# Mutating a nanobody against a bacterial peptidoglycan domain-containing protein

The target was a predicted peptidoglycan domain-containing protein from bacteria: MVETIIDDIIRREGNFINHPNDRGGPTKYGITAKTLGGWLHLGRLATSEEVAVLTEAEAREIYRHQYIVEPGFDAITHPALQALLVDSGVHSDPRTAVHWLQTALSVVADGVIGPKTLAAIAATDQNKLYRKVLAARVRHLGRLITNDPKQSVFAAGWMNRMAEFVEGTV

The starting nanobody, numbered sequentially like the target, was: QVQLQESGGGLVQAGGSLRLSCAASGNTSSIIYMGWYRQAPGKEREFVAGIYEDVINYADSVKGRFTISRDNAKNTVYLQMNSLKPEDTAVYYCAAKLRADRELYWGQGTQVTVSS

Modelled complex:
């Protein structure tokens, strides 16, 4: 189940990319130079050469540890909600995804999944919660374009990604 | 789950050379990165040289003077330190990163002292 989520992330993030205009720098499997540098404890950004040799097996471990276990998404038992939160964390960042979840639950939005957040999830209509989190994500992407119009080059890809979650079942 | 043992440190005159070794044992097949770090008295530990997969990188302060190499058959990395300066005086640590573990594994360190 977590492996299927990671499969989908790898598919969406795909190939090694090192475009001069990409503010994230070189990436492979969606893993940035910053993320790889932190994962290897380099004390610096990874080089483009280091990113280029990143293996899929390593990328899967990075996603499991930093984007699923560390944020607490492995405690989410509803498959569709878990998939949405993990993808939101990869696309934006895990703390932002948790913030959207907590706001949708009307609990303290401290960006940390604890027992109170988990209890609130269990007490809430899962379809309604899923739709609220997805709506927050869609609004966020819209604000990114408004605040930085150069981001409009990504709009079609972002909307296609959101459409996948609209078409998903909970 | 890996143990690292450094050797080869000592006292050397400025301009001299030393070769450090770091032998890894235990779950060595999962190692994806090995590197050398150093810590001078009163300073933070700093990166010196590392091998990630087959990609080698050096700190700017040692480029051209230090060479890192690896013997995969012996699970050992080496640091050849040439043209040593008093500023290179530090405890040198070996580190390894395993694919599935979040944290680095560290050796116990070996003292390098470069006298004027």
């Amino acid at each position: 189940m977590v492996e299927t989520i990671i499969d989908d992330i790898i598919r969406r993030e795909g190939n090694f990319i090192n475009h001069p205009n990409d503010r994230g720098g070189p990436t492979k499997y969606g893993i940035t130079a910053k993320t790889l540098g932190g994962w290897l404890h380099l004390g610096r950004l990874a080089t483009s050469e280091e990113v280029a040799v990143l293996t899929e097996a390593e990328a899967r471990e990075i996603y499991r540890h930093q984007y699923i276990v560390e944020p607490g998404f492995d405690a989410i038992t509803h498959p569709a909600l878990q998939a949405l939160l993990v993808d939101s964390g990869v696309h934006s960042d895990p703390r932002t995804a948790v913030h959207w979840l907590q706001t949708a639950l009307s609990v303290v939005a401290d960006g940390v999944i604890g027992p109170k957040t988990l209890a609130a999830i269990a007490a809430t209509d899962q379809n309604k919660l899923y739709r609220k989190v997805l709506a927050a994500r869609v609004r966020h992407l819209g604000r990114l374009i408004t605040n930085d119009p150069k981001q409009s080059v990504f709009a079609a890809g972002w909307m296609n990604r959101m459409a996948e979650f609209v078409e998903g079942t909970v | 789950q890996v143990q690292l043992q450094e050797s080869g440190g000592g006292l050397v005159q400025a301009g001299g050379s030393l070769r450090l070794s770091c032998a890894a044992s235990g779950n060595t097949s999962s190692i994806i990165y090995m590197g050398w770090y150093r810590q001078a008295p009163g300073k933070e530990r700093e990166f010196v040289a590392g091998i990630y997969e087959d990609v080698i990188n050096y700190a700017d302060s040692v480029k051209g003077r230090f060479t890192i190499s690896r013997d995969n058959a012996k699970n050992t990395v080496y640091l050849q330190m040439n043209s040593l300066k008093p500023e290179d005086t530090a405890v040198y640590y070996c580190a390894a990163k395993l694919r599935a573990d979040r944290e680095l594994y560290w050796g116990q360190g070996t003292q390098v002292t470069v006298s004027s």

All structures and effects below came from computational prediction, not measurement, and real binding may differ.

## Step 1: R99→K and R102→E

These two mutations in the binder's CDR3 loop were predicted to destabilize the complex severely and were discarded. R99 had rested against target A57 and E58, while R102 had hydrogen-bonded to the backbone of target H41 and formed a salt bridge with target E70. The variant could not be placed reliably, perhaps because E70 repelled the new glutamate.

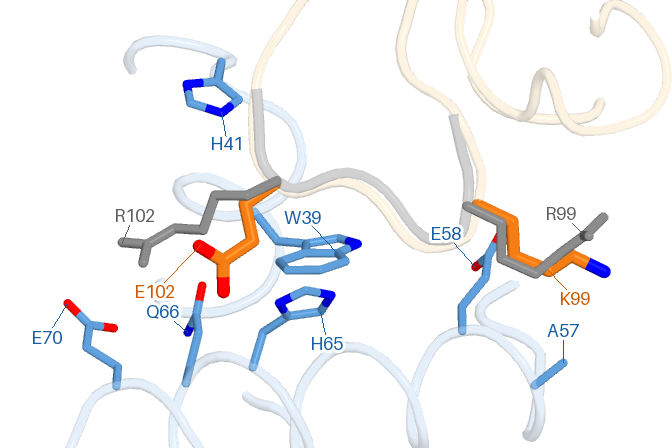
R99→K and R102→E on the parent's pose, with old side chains gray, new ones orange and target residues, including H41, E58 and E70, blue. These views use one predicted model apiece and draw its polar contacts as dashes; the text counts only contacts that most of the models share.

## Step 2: Y33→D and L104→Y

With Y33→D in CDR1 and L104→Y in CDR3, the modelled interaction became much weaker, so the parent was retained. Y33 had contacted target L42, and L104 target H41. No dependable binding mode emerged. Either a charge beside leucine or extra bulk beside histidine could have been responsible.

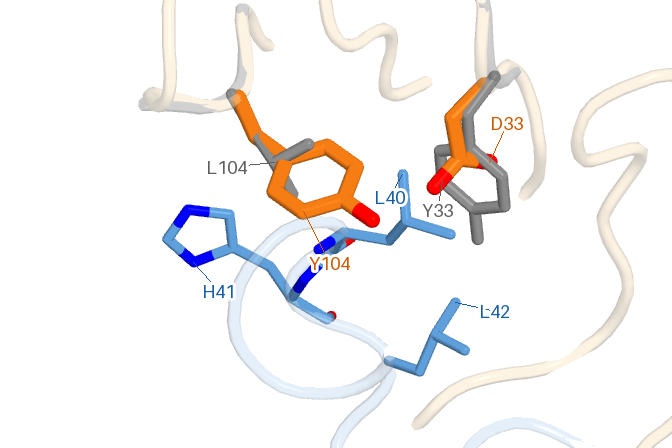
Y33→D and L104→Y on the parent's pose, beside target L40, H41 and L42.

## Step 3: D101→R

This CDR3 charge reversal was predicted to diminish binding and was dropped. Both aspartate and arginine only grazed target W39, so the contacts did not explain the loss.

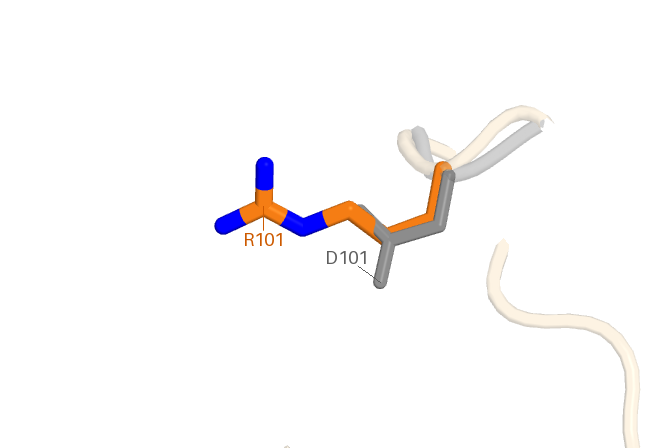
D101→R, with no target residue near enough to draw.

## Step 4: Y52→S

The modelled interface deteriorated sharply after Y52→S in CDR2, and tyrosine was kept. Its ring had nestled among target L36, L40, E50, V53 and E58, and it had hydrogen-bonded to E58. Serine was probably too small to fill that space, and the binder's position became uncertain.

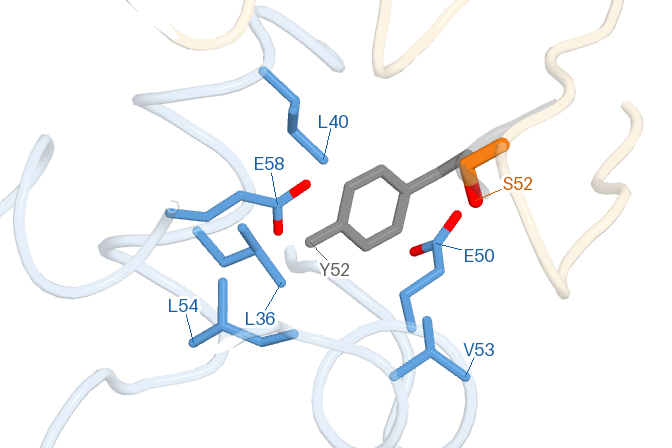
Y52→S on the parent's pose, among target L36, L40, E50, V53 and E58.

## Step 5: Y52→I and R102→N

Pairing Y52→I in CDR2 with R102→N in CDR3 was predicted to diminish binding greatly, and neither was kept. No reliable arrangement was found. Although hydrophobic, isoleucine lacked the ring and hydroxyl that Y52 had presented to target L36, L40 and E58. That plausibly mattered, but R102→N may also have contributed.

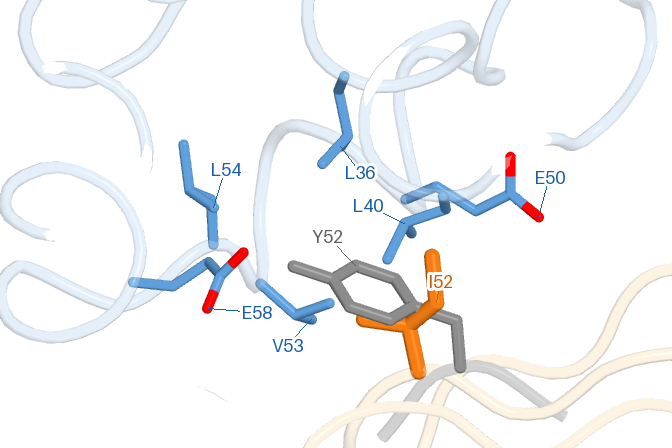
Y52→I among target L36, L40, E50, V53 and E58.

## Step 6: D101→E and R102→P

These adjacent CDR3 mutations were predicted to stabilize the complex, and both entered the parent. Residue 101 still only brushed target W39. Proline gave up the salt bridge to target E70, but kept the backbone hydrogen bond to target H41 and lay against target W39 and H65. Binder A100 also gained contact with target E61. Proline may have suited the aromatic surface or stiffened the loop, though its effect was not isolated.

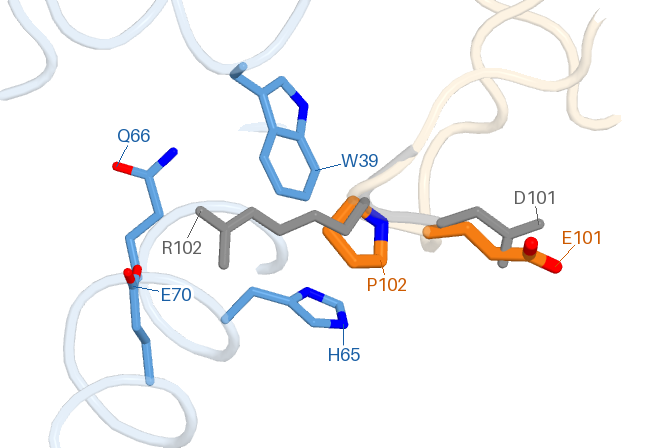
D101→E and R102→P with target W39, H65, Q66 and E70.

## Step 7: E53→R and D54→T

The modelled interaction grew stronger with these CDR2 mutations, and both were carried forward. Binder E53 had touched target V53 while lying near the like charge of target E58. Arginine preserved the first contact and formed a salt bridge with E58. T54 skimmed target V53, whereas D54 had made no consistent contact. Turning repulsion into attraction was the likelier explanation, although the mutations were only tested together.

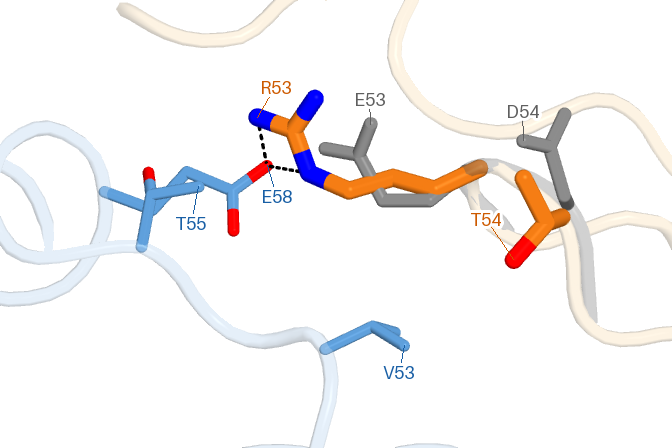
E53→R and D54→T with target V53, T55 and E58.

## Step 8: L104→A

Shortening this CDR3 side chain was predicted to boost binding, and the variant became the parent. Alanine still contacted target H41. Elsewhere, binder I32 reached target L40, and framework Y37 gained both packing against target L42 and a hydrogen bond to its backbone. Removing bulk may have let the surfaces settle closer together.

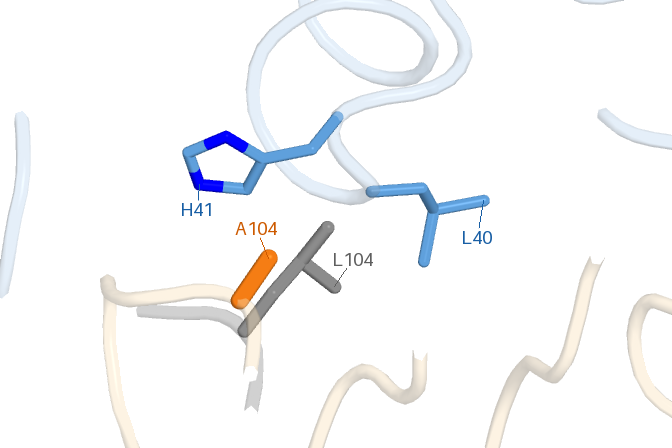
L104→A beside target L40 and H41.

## Step 9: R99→L and A100→Y

These CDR3 mutations left the modelled interface about as good as before and were not adopted. Leucine leaned on target E58 and E61, which the parent's arginine only grazed. Tyrosine kept alanine's contact with target E61 and added a backbone hydrogen bond to target H65. The extra contacts brought no evident advantage.

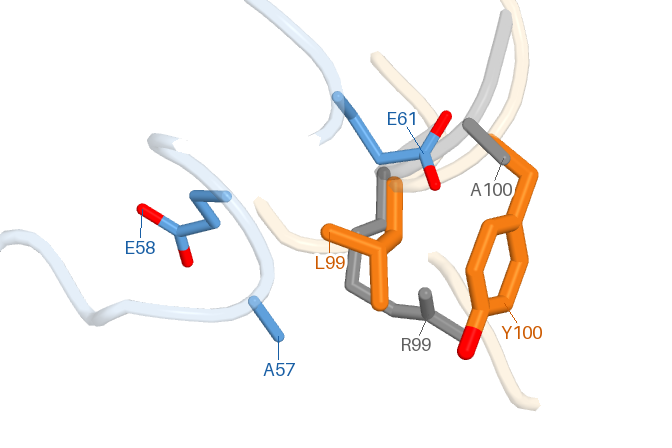
R99→L and A100→Y with target A57, E58 and E61.

## Step 10: K97→F and A100→S

A large deterioration of the modelled interface followed these CDR3 mutations, so the parent stood. Phenylalanine met target W39, L40 and H41, as lysine had, but serine loosened the contact with target E61. The contacts that binder I32 and Y37 had gained in step 8 disappeared. A rigid ring may have wedged the surfaces apart, although serine's share remained unknown.

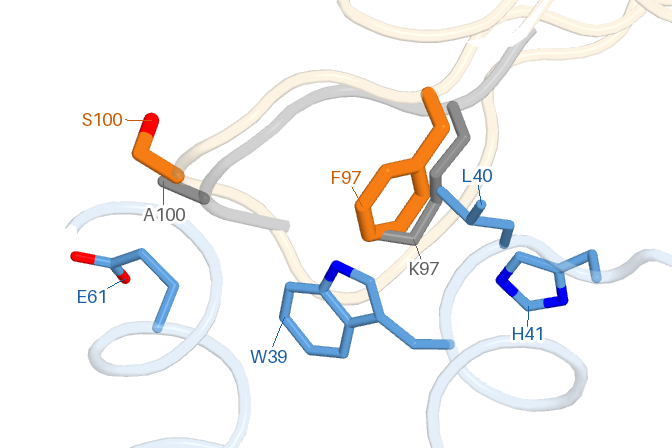
K97→F and A100→S with target W39, L40, H41 and E61.

## Step 11: R99→L

On its own, this CDR3 mutation made little difference to predicted binding and was set aside. Leucine replaced arginine's marginal contacts with packing against target A57, E58 and E61. As in step 9, closer contact here seemed to add little.

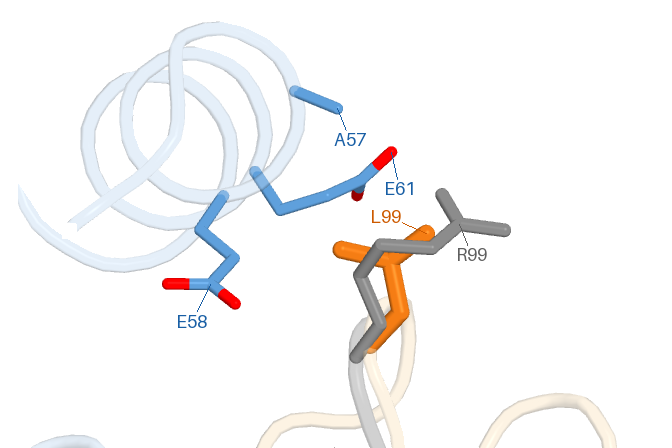
R99→L beside target A57, E58 and E61.

## Step 12: Y52→E and R53→I

This CDR2 pair was predicted to destabilize the complex greatly and was rejected. In the parent, Y52 had hydrogen-bonded to target E58, and R53 had paired with its charge. The variant had no trustworthy placement. Losing the ring and the positive charge, while introducing an acid near target E50 and E58, could all have contributed.

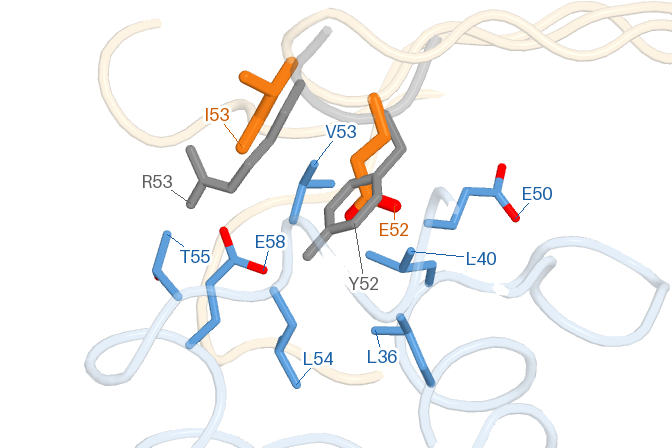
Y52→E and R53→I on the parent's pose, with target L36, L40, E50, V53 and E58.

## Step 13: A100→D and E103→S

The predicted stability of the complex hardly changed with these CDR3 mutations, and the parent was kept. Aspartate maintained contact with target E61 and made a backbone hydrogen bond to target H65. Residue 103 remained at the fringe of target H41. The contacts did not explain why an acid was tolerated beside E61.

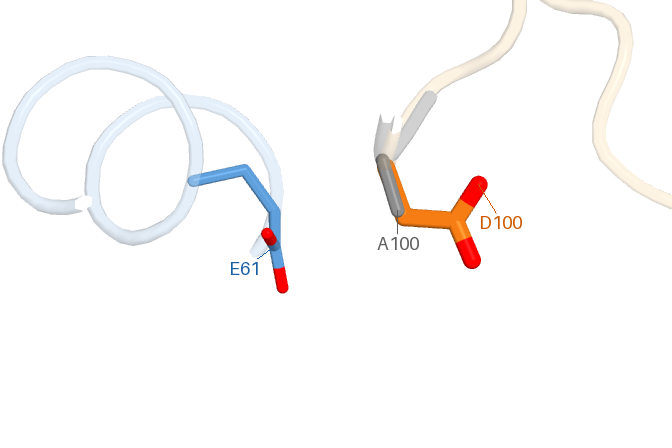
A100→D beside target E61.

## Step 14: Y52→G and V55→I

These CDR2 mutations made the modelled interaction far weaker and were discarded. Y52 and V55 had both contacted target E50 and V53, but the variant's orientation was unresolved. Removing the tyrosine side chain probably dominated, given step 4, although the larger isoleucine was not tested separately.

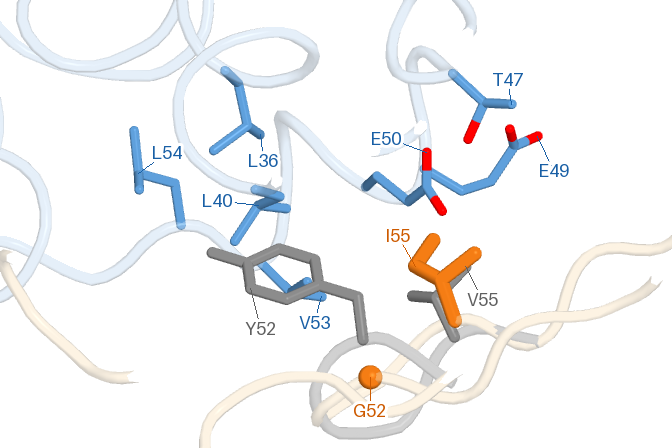
Y52→G and V55→I on the parent's pose, with target L36, L40, E49, E50 and V53.

## Step 15: I32→K and V55→K

Lysines at positions 32 in CDR1 and 55 in CDR2 were predicted to diminish binding sharply, and neither was retained. I32 had lain against target L40 and E58, and V55 against target E49, E50 and V53. No convincing complex emerged despite the nearby acids, suggesting that at least one site favored compact hydrophobic packing over complementary charge.

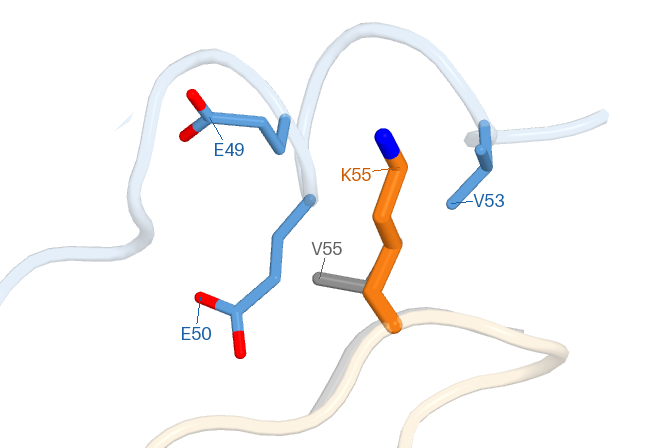
V55→K on the parent's pose, beside target E49, E50 and V53.

## Step 16: T54→V and R99→K

With T54→V in CDR2 and R99→K in CDR3, the modelled interaction stayed about as strong, and the parent remained. Valine lost threonine's faint contact with target V53, while lysine, like arginine, only brushed target W39 and E61. This tolerance pointed to R102→E as the likelier problem in step 1, albeit in a different parent.

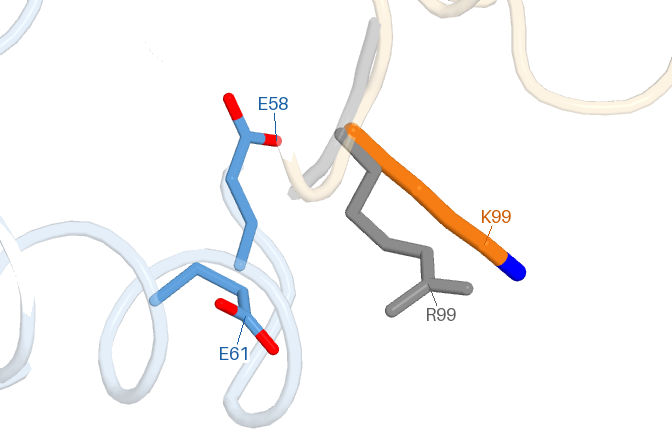
R99→K beside target E58 and E61.

## What the target wants from a binder

The best design came from step 8 and carried E53→R, D54→T, D101→E, R102→P and L104→A: QVQLQESGGGLVQAGGSLRLSCAASGNTSSIIYMGWYRQAPGKEREFVAGIYRTVINYADSVKGRFTISRDNAKNTVYLQMNSLKPEDTAVYYCAAKLRAEPEAYWGQGTQVTVSS

Its modelled interface was greatly improved over the starting one, though predicted with only moderate confidence.

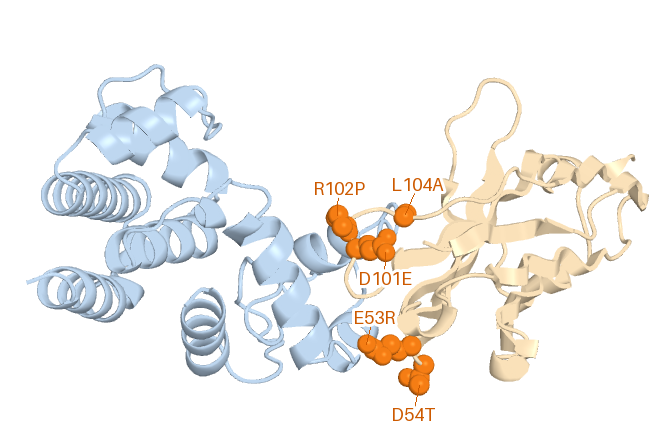
The final complex, with the target pale blue, the binder pale orange and the mutated side chains as orange spheres.

In CDR2, the predictions favored tyrosine at binder position 52, seated among target L36, L40 and V53 and hydrogen-bonded to target E58. Every variant lacking it fared far worse. Around target W39, L40 and H41, they favored a small residue at 104, apparently helping framework Y37 reach target L42.

Paired mutations gave less certain support for a positive charge at 53 facing target E58, proline at 102 against target W39 and H65, flexible lysine at 97, and hydrophobic packing from I32, Y33 and V55. Positions 54, 99, 100 and 103 appeared more permissive.

The predictions argued against replacing Y52 or putting arginine at 101 and, more tentatively, against acids at 33 or 102, lysines at 32 or 55, and aromatic bulk at 97 or 104.